# Mutations of a minibinder against the GldM N-terminal domain-containing protein

The surface covered by the binder consisted of several strands, an adjoining loop and a helical stretch, which presented aromatic and aliphatic side chains interspersed with charged ones. It belonged to the gliding motility-associated protein GldM N-terminal domain-containing protein from unclassified Bacteroidota.

Target sequence: MNKYFHLFSVLLFFVSAGCKNSNDTSEIKNKLFDISAYFSAEAKRLQSLNASLEKTLIKNNISEKLIQNNPNWQLELKPFMESGLNKPAIANSYKTDSVLIGNSLKVTYSAMDSSAPVKNVILYFSDSKPDSIIILKATNTIYYTLSEELRYYRNNYFINASTQPKAGKAIKFSLHCTIQE

Starting binder, 72 residues: MSIDDLSDEEYEDLISYVRALLKHLLYMFSFMQIDDEEKMINESTKFISEQTGFDEDVIRDIVEKLFKELMQ

Structure prediction before any mutation:
Amino acid sequence: MNKYFHLFSVLLFFVSAGCKNSNDTSEIKNKLFDISAYFSAEAKRLQSLNASLEKTLIKNNISEKLIQNNPNWQLELKPFMESGLNKPAIANSYKTDSVLIGNSLKVTYSAMDSSAPVKNVILYFSDSKPDSIIILKATNTIYYTLSEELRYYRNNYFINASTQPKAGKAIKFSLHCTIQE
Amino acid sequence: MSIDDLSDEEYEDLISYVRALLKHLLYMFSFMQIDDEEKMINESTKFISEQTGFDEDVIRDIVEKLFKELMQ
């Protein structure tokens, strides 16, 4: 076999590799920040530090505070862990937008399907770890409409929820937590 | 109201609604320093039954299952 056979083989191999890498590029675009793993690691870190928690509940314009010196961090951060988008069935249904604002990278995941319960995830990065995570959720069923906002930022987190039943009174609460490491 | 009359989709919507209500109640119980599981389930069942219009026995079965899920 002569050098023309080798040139043809090299050319075919290069084209095949290009096509496969194009598919891999699509898979890379669909990789989302692993929210569940991040908050699982956060819960372990805070537990190992014996971090305490100051909770402020706001309901009916009344503010109440509670201090927990040894919270169960897996349980406290569970609402954030449950909001992950890294399941194979749902990851490809989110659009990713990134914008650089000064030295901060803002990454936004937006649901492409109006029926998806997690509507938006907003992440701010100044390095490899996020400085801020915002999760917006909405659900509409025959019984109720839910609007929910989760925020995690610099040893603070917030859980805001509004549940409007089709019949009956709306139920609203706002929880602000300060982590004391 | 009877659970037997619900389609699968209607049943899933009910579970979703009970979960949302129970999450709210768990935050309130934590804040009021109520940690008695039986008391939390009983109060949740009563409140959620009133909110949904379903019988307490139906709601209790759902609440007990979801309580285990939310508190583990």

All structures and outcomes described here were predicted by a structural model and, though likely, remain unverified by experiment. Each step was made on, and compared with, the best design so far, called the current lead. Mutated residues belong to the binder, and the partners they touch belong to the target.

## 1. F54H

Phe54, in a binder loop, lay against the target's Tyr143. With F54H, predicted affinity was essentially unchanged, and the starting design remained the current lead. Histidine made no lasting contact with the target, suggesting that this peripheral ring contact contributed little.

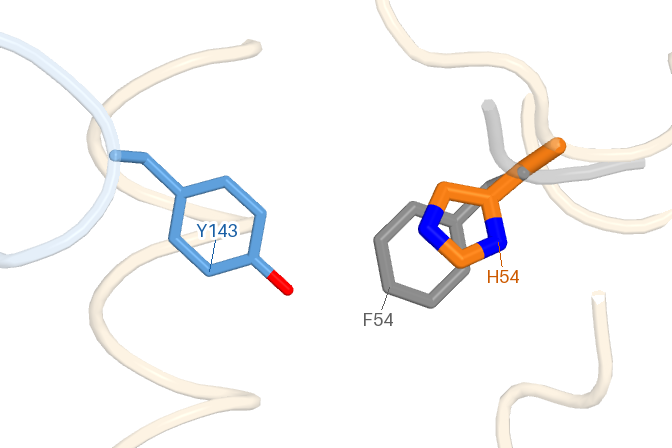
F54H beside Tyr143, with the old side chain in gray, the new one in orange and target residues in blue. Each close-up shows one of several predicted models, with close polar atoms joined by dashes; the description keeps to bonds found in a majority of the models.

## 2. Y17R+K23E

On the first helix, Tyr17 rested on Tyr143 and Tyr144, while Lys23 formed a salt bridge with Glu82 and lay near Lys137. Predicted affinity fell sharply with Y17R+K23E, and the variant could not be placed reliably on the target. Losing an aromatic ring or bringing an acid toward Glu82 could each have been responsible.

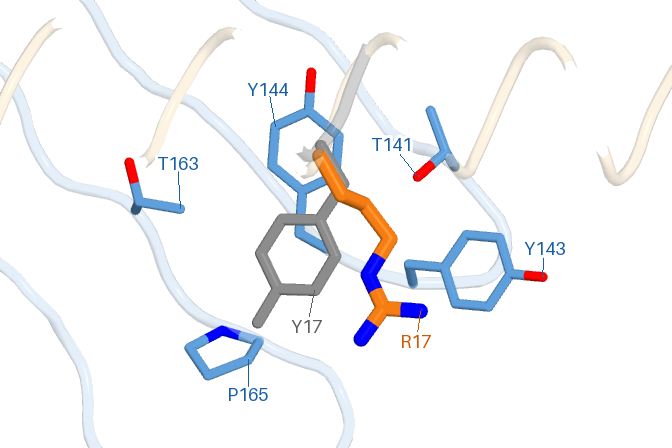
Y17R laid onto the earlier design's pose, near Tyr143, Tyr144 and Pro165.

## 3. L70E

Leu70, on the third helix, only grazed Leu75 and Lys78. L70E was predicted to bind more tightly and became the current lead. The glutamate sat near the similarly charged Glu82, while the binder's Lys23 was no longer close to Lys137. Relief of that repulsion may have helped, but the contacts offered no clear explanation.

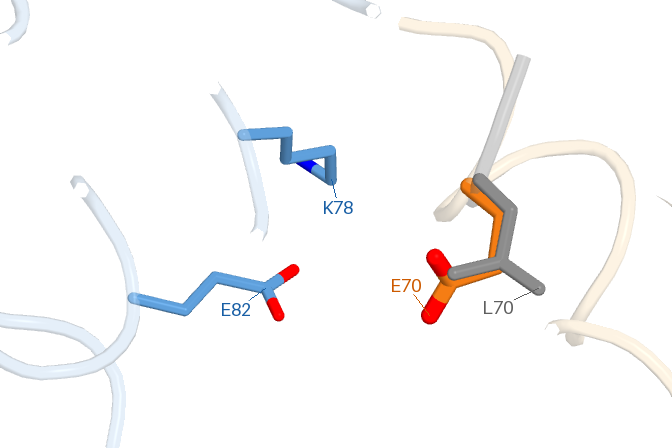
L70E with the target's Lys78 and Glu82.

## 4. E70D

E70D shortened the newly introduced acid, which lay near Glu82, by one methylene group. Predicted affinity dropped steeply, and no dependable binding arrangement emerged. Aspartate holds its charge closer to the backbone and favors helices less than glutamate does, either of which may have mattered.

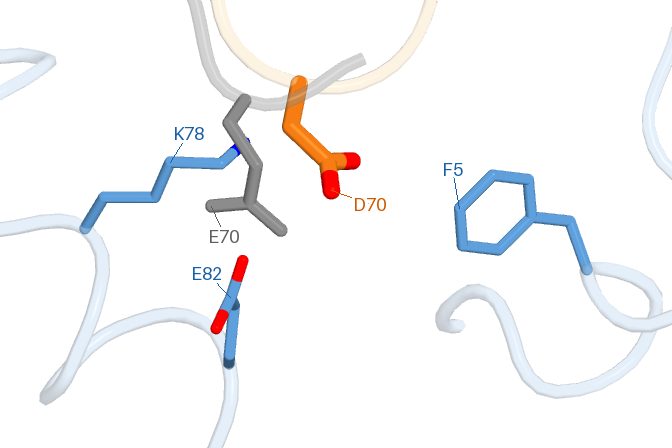
E70D superimposed on the earlier design's pose, near Lys78 and Glu82.

## 5. D13L+H24W

Asp13, on the first helix, touched Thr141, Ile142 and Tyr143 and hydrogen-bonded to the Ile142 backbone. Further along, His24 lay on Ile171 and Phe173. The D13L+H24W variant was predicted to bind more weakly and was set aside.

Trp24 moved to Leu146, Ala161, Ser162 and Thr163 and hydrogen-bonded to Glu148, but Leu13 lost Ile142. The binder's Glu10 and Leu14 also lost their contacts, and its Ser16 lost a backbone hydrogen bond to Tyr144. New contacts elsewhere apparently failed to offset this loosening, although neither mutation was tested alone.

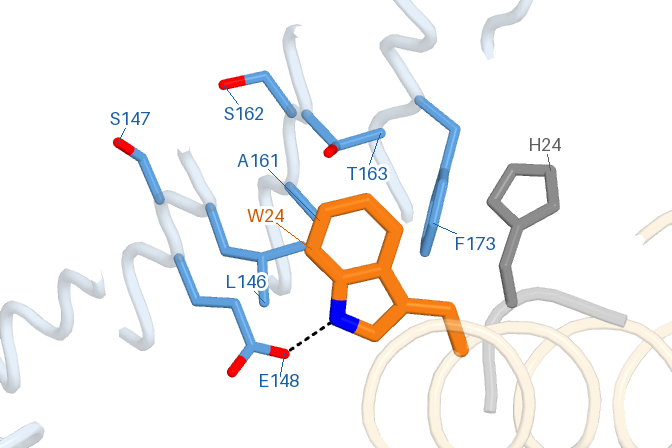
H24W among Leu146, Glu148, Ala161, Thr163 and Phe173.

## 6. Y11L

Tyr11, on the first helix, had no persistent partner on the target. Y11L left predicted affinity about where it was and was not retained. Leucine likewise stayed out of the interface, which probably explained the tolerance.

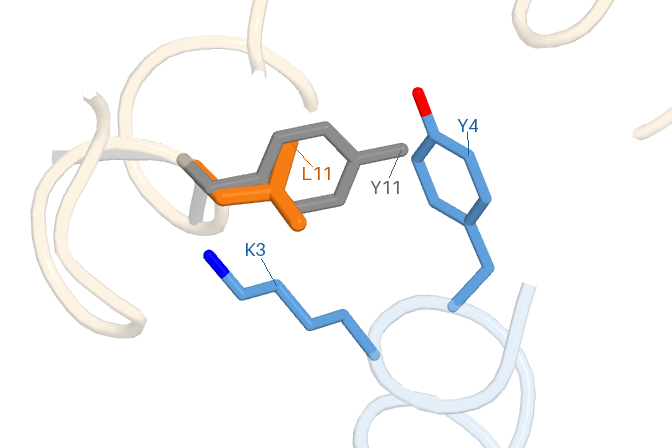
Y11L with the target's Lys3 and Tyr4.

## 7. Y27R

Tyr27, on the first helix, sat on a hydrophobic patch formed by Ile159, Phe173 and Leu175. Predicted affinity rose greatly with Y27R, which became the current lead. Arginine kept contact with Phe173 and formed a salt bridge with Glu148, while the binder's Met28 also reached Phe173. Its long side chain seemed to suit both features of the site, laying its hydrocarbon portion on the ring and delivering a positive charge to the acid.

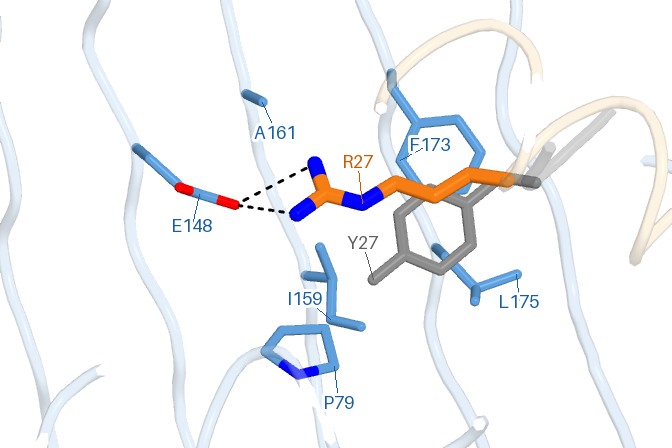
Y27R with Glu148, Ile159, Phe173 and Leu175.

## 8. Y17W

Y17W enlarged the ring that rested on Tyr143 and Tyr144. The variant was predicted to bind about as tightly as the current lead, which was kept. Tryptophan touched the same tyrosines, so either aromatic side chain appeared sufficient.

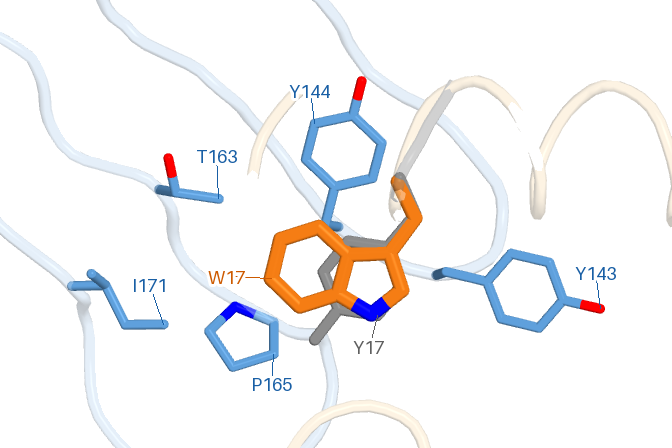
Y17W beside Tyr143 and Tyr144.

## 9. R27A

Arg27, which paired with Glu148 and lay on Phe173, was cut back to a methyl group by R27A. A large fall in predicted affinity followed. Alanine still touched Phe173, but the salt bridge disappeared, as did the contact between the binder's Met28 and Phe173. Arginine's reach and charge had probably supplied its advantage.

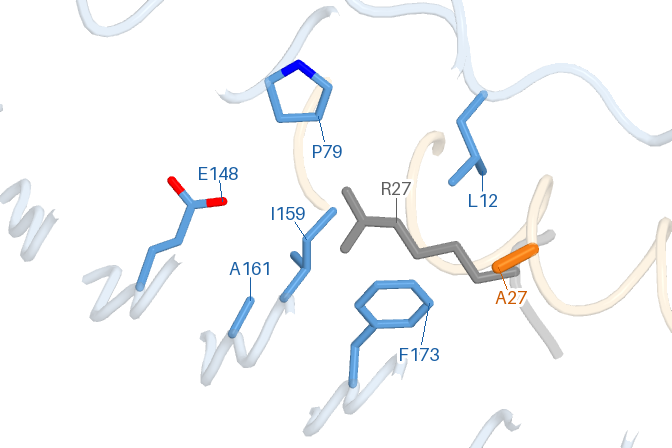
R27A near Glu148 and Phe173.

## 10. D13T

D13T replaced the aspartate that lay along Thr141 to Tyr143 and bonded to the Ile142 backbone. This variant was predicted to bind far more weakly, and its position on the target was uncertain. Although polar, threonine is uncharged and branched near the backbone, and it presumably could not reproduce the carboxylate's hold on the loop.

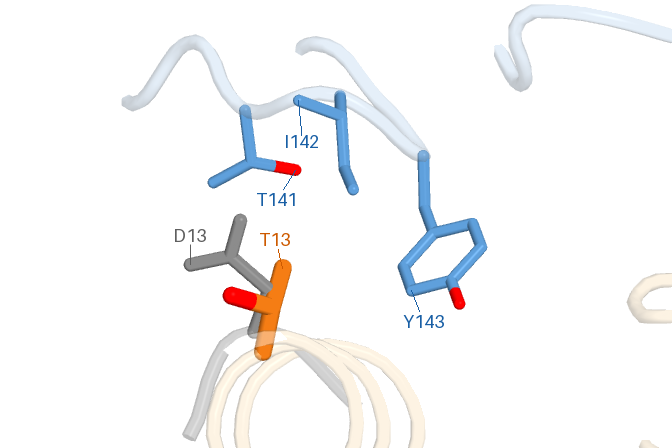
D13T beside Thr141, Ile142 and Tyr143.

## 11. K23N

Lys23 formed a salt bridge with Glu82. K23N made no appreciable difference to predicted affinity, and the current lead stood. Asparagine had no stable partner, and the binder's Phe31 lost contact with Lys65, but its Glu70 gained a salt bridge with Lys78. The original ion pair was apparently dispensable, or else was compensated by the new one.

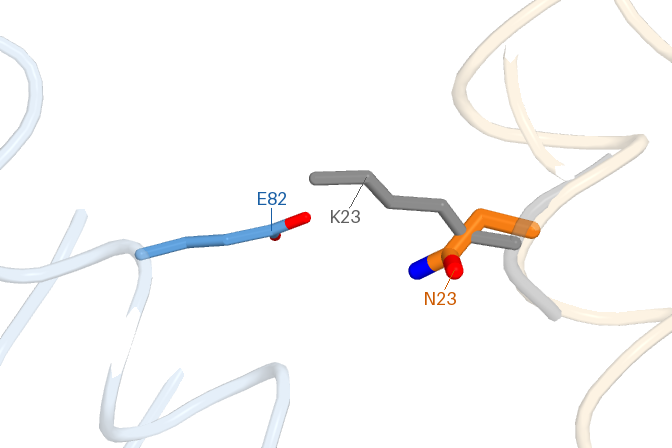
K23N with the target's Glu82.

## 12. R27E+F47M

Arg27 engaged Glu148 and Phe173, while Phe47, on the second helix, touched Ile171. Under R27E+F47M, predicted affinity fell heavily and the model gave no trustworthy complex. An acid facing Glu148 would be expected to turn attraction into repulsion, though a contribution from F47M could not be excluded.

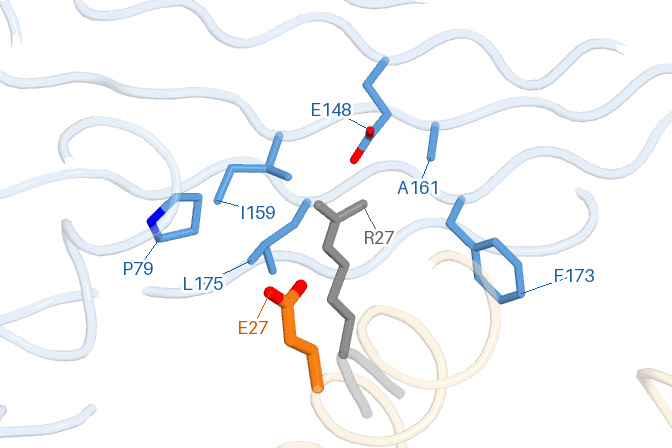
R27E near Glu148, Ile159 and Phe173.

## 13. A20T+M32Q

Both positions lay on the first helix, where Ala20 touched Tyr144 and Met32 had no regular partner. Predicted affinity rose with A20T+M32Q, and both mutations passed into the current lead. Thr20 hydrogen-bonded to Tyr144 and fitted against it, Leu146 and Thr163, whereas Gln32 stayed clear of the target. Threonine may have filled a small space while supplying a hydroxyl group, but its effect was not isolated.

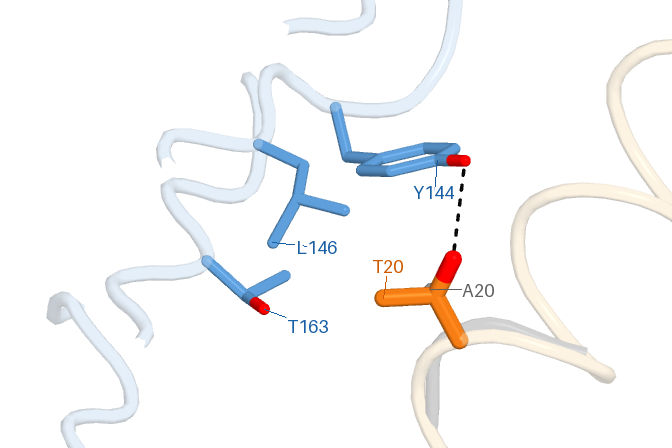
A20T among Tyr144, Leu146 and Thr163.

## 14. D13I

D13I put a branched hydrophobic residue in place of the aspartate bonded to the Ile142 backbone. The result was predicted to bind much more weakly. Isoleucine touched Thr141 and Tyr143 but not Ile142. The binder's Ser16 lost its packing and backbone hydrogen bond with Tyr144, and its Thr20 left Thr163, suggesting that Asp13 helped to seat this whole stretch of helix.

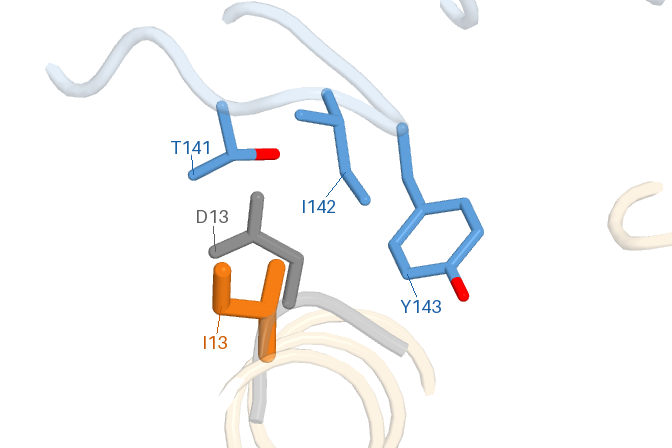
D13I alongside Thr141, Ile142 and Tyr143.

## 15. L21V

Leu21, on the first helix, made only marginal contact with Ile171. Predicted affinity fell markedly with L21V. Valine did pack against Ile171, but the binder's Asp13 and Ser16 lost their backbone hydrogen bonds to Ile142 and Tyr144. The smaller residue, less suited to a helix, may have altered the binder's own packing and shifted these contacts.

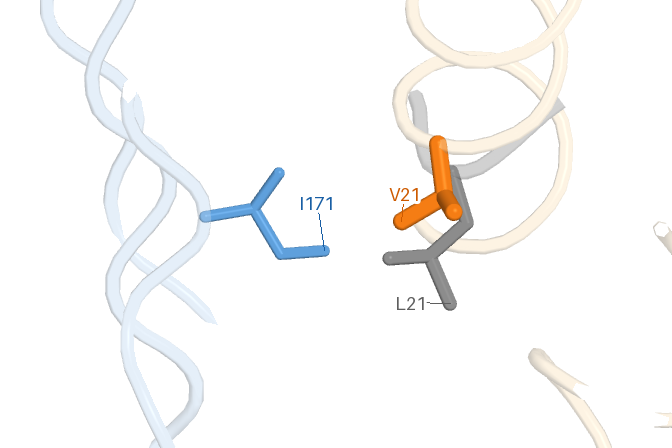
L21V next to the target's Ile171.

## 16. R27Y

R27Y restored the original tyrosine in place of the arginine that engaged Glu148 and Phe173. The reversion was predicted to bind far more weakly. Tyrosine touched only Phe173, which supported the inference that packing could not substitute for the salt bridge.

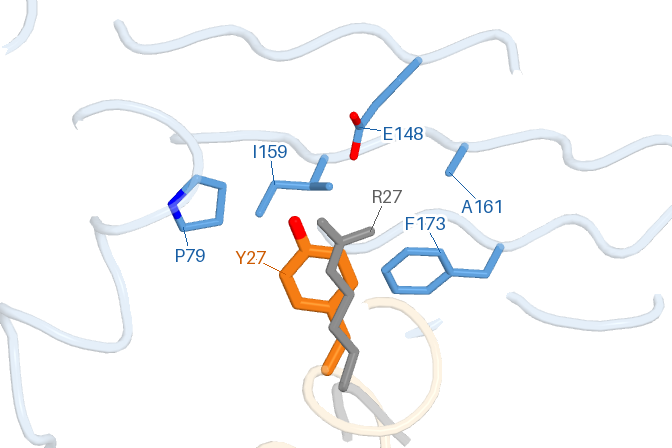
R27Y with Glu148, Ile159 and Phe173.

## 17. Y17I

Y17I exchanged the ring lying on Tyr143 and Tyr144 for an aliphatic side chain. The loss of predicted affinity was large, and no convincing placement was found. Since tryptophan had been tolerated, the site probably required a broad aromatic face rather than hydrophobicity alone.

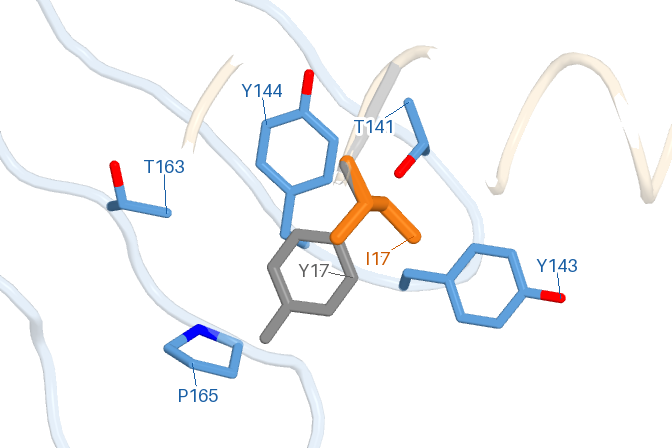
Y17I overlaid on the earlier design's pose, near Tyr143 and Tyr144.

## 18. D13Y+Q33M

Asp13 held the Ile142 backbone, and Gln33, in a binder loop, touched Leu66. With D13Y+Q33M, predicted affinity fell substantially. Met33 kept Leu66, and Tyr13 lay along Thr141 to Tyr143 without the hydrogen bond. Despite new contacts with Pro79 and Leu75, the binder's Ser16 and Thr20 lost the same interactions as under D13I. This resemblance pointed to position 13, although Q33M was not tested separately.

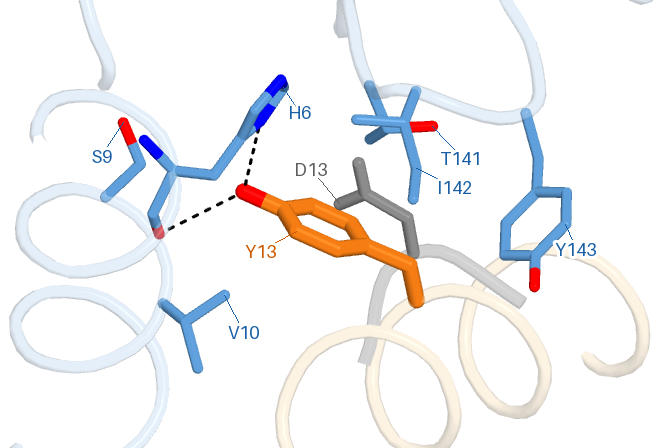
D13Y against Thr141, Ile142 and Tyr143.

## The final design and the target's preferences

The best design came from step 13 and carried A20T+Y27R+M32Q+L70E. It was predicted to bind far more tightly than the starting binder, with a confidently modelled interface.

Final sequence: MSIDDLSDEEYEDLISYVRTLLKHLLRMFSFQQIDDEEKMINESTKFISEQTGFDEDVIRDIVEKLFKEEMQ

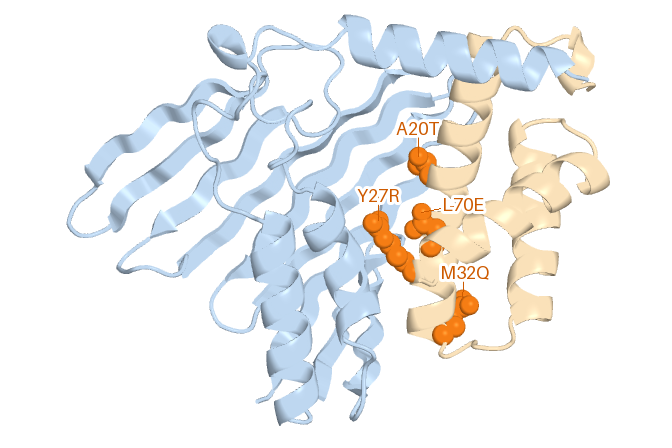
The final complex, with the target in pale blue, the binder in pale orange and side chains differing from the start as orange spheres.

The predictions favored an interface carried by the binder's first helix. They called for aspartate at position 13 to bond to the target's Ile142 backbone, an aromatic ring at 17 against Tyr143 and Tyr144, and arginine at 27 to span Phe173 and Glu148. Threonine at 20, introduced together with Gln32, suited the space beside Tyr144, and leucine at 21 and glutamate at 70 were preferred for less evident reasons. The binder's Ser16, His24, Met28 and Phe31 supplied further contacts but were never varied alone, while positions 11, 23 and 54 each tolerated a substitution.

The predictions disfavored replacing Asp13, removing the ring at 17, losing the positive charge at 27, and shortening the side chains at 21 or 70.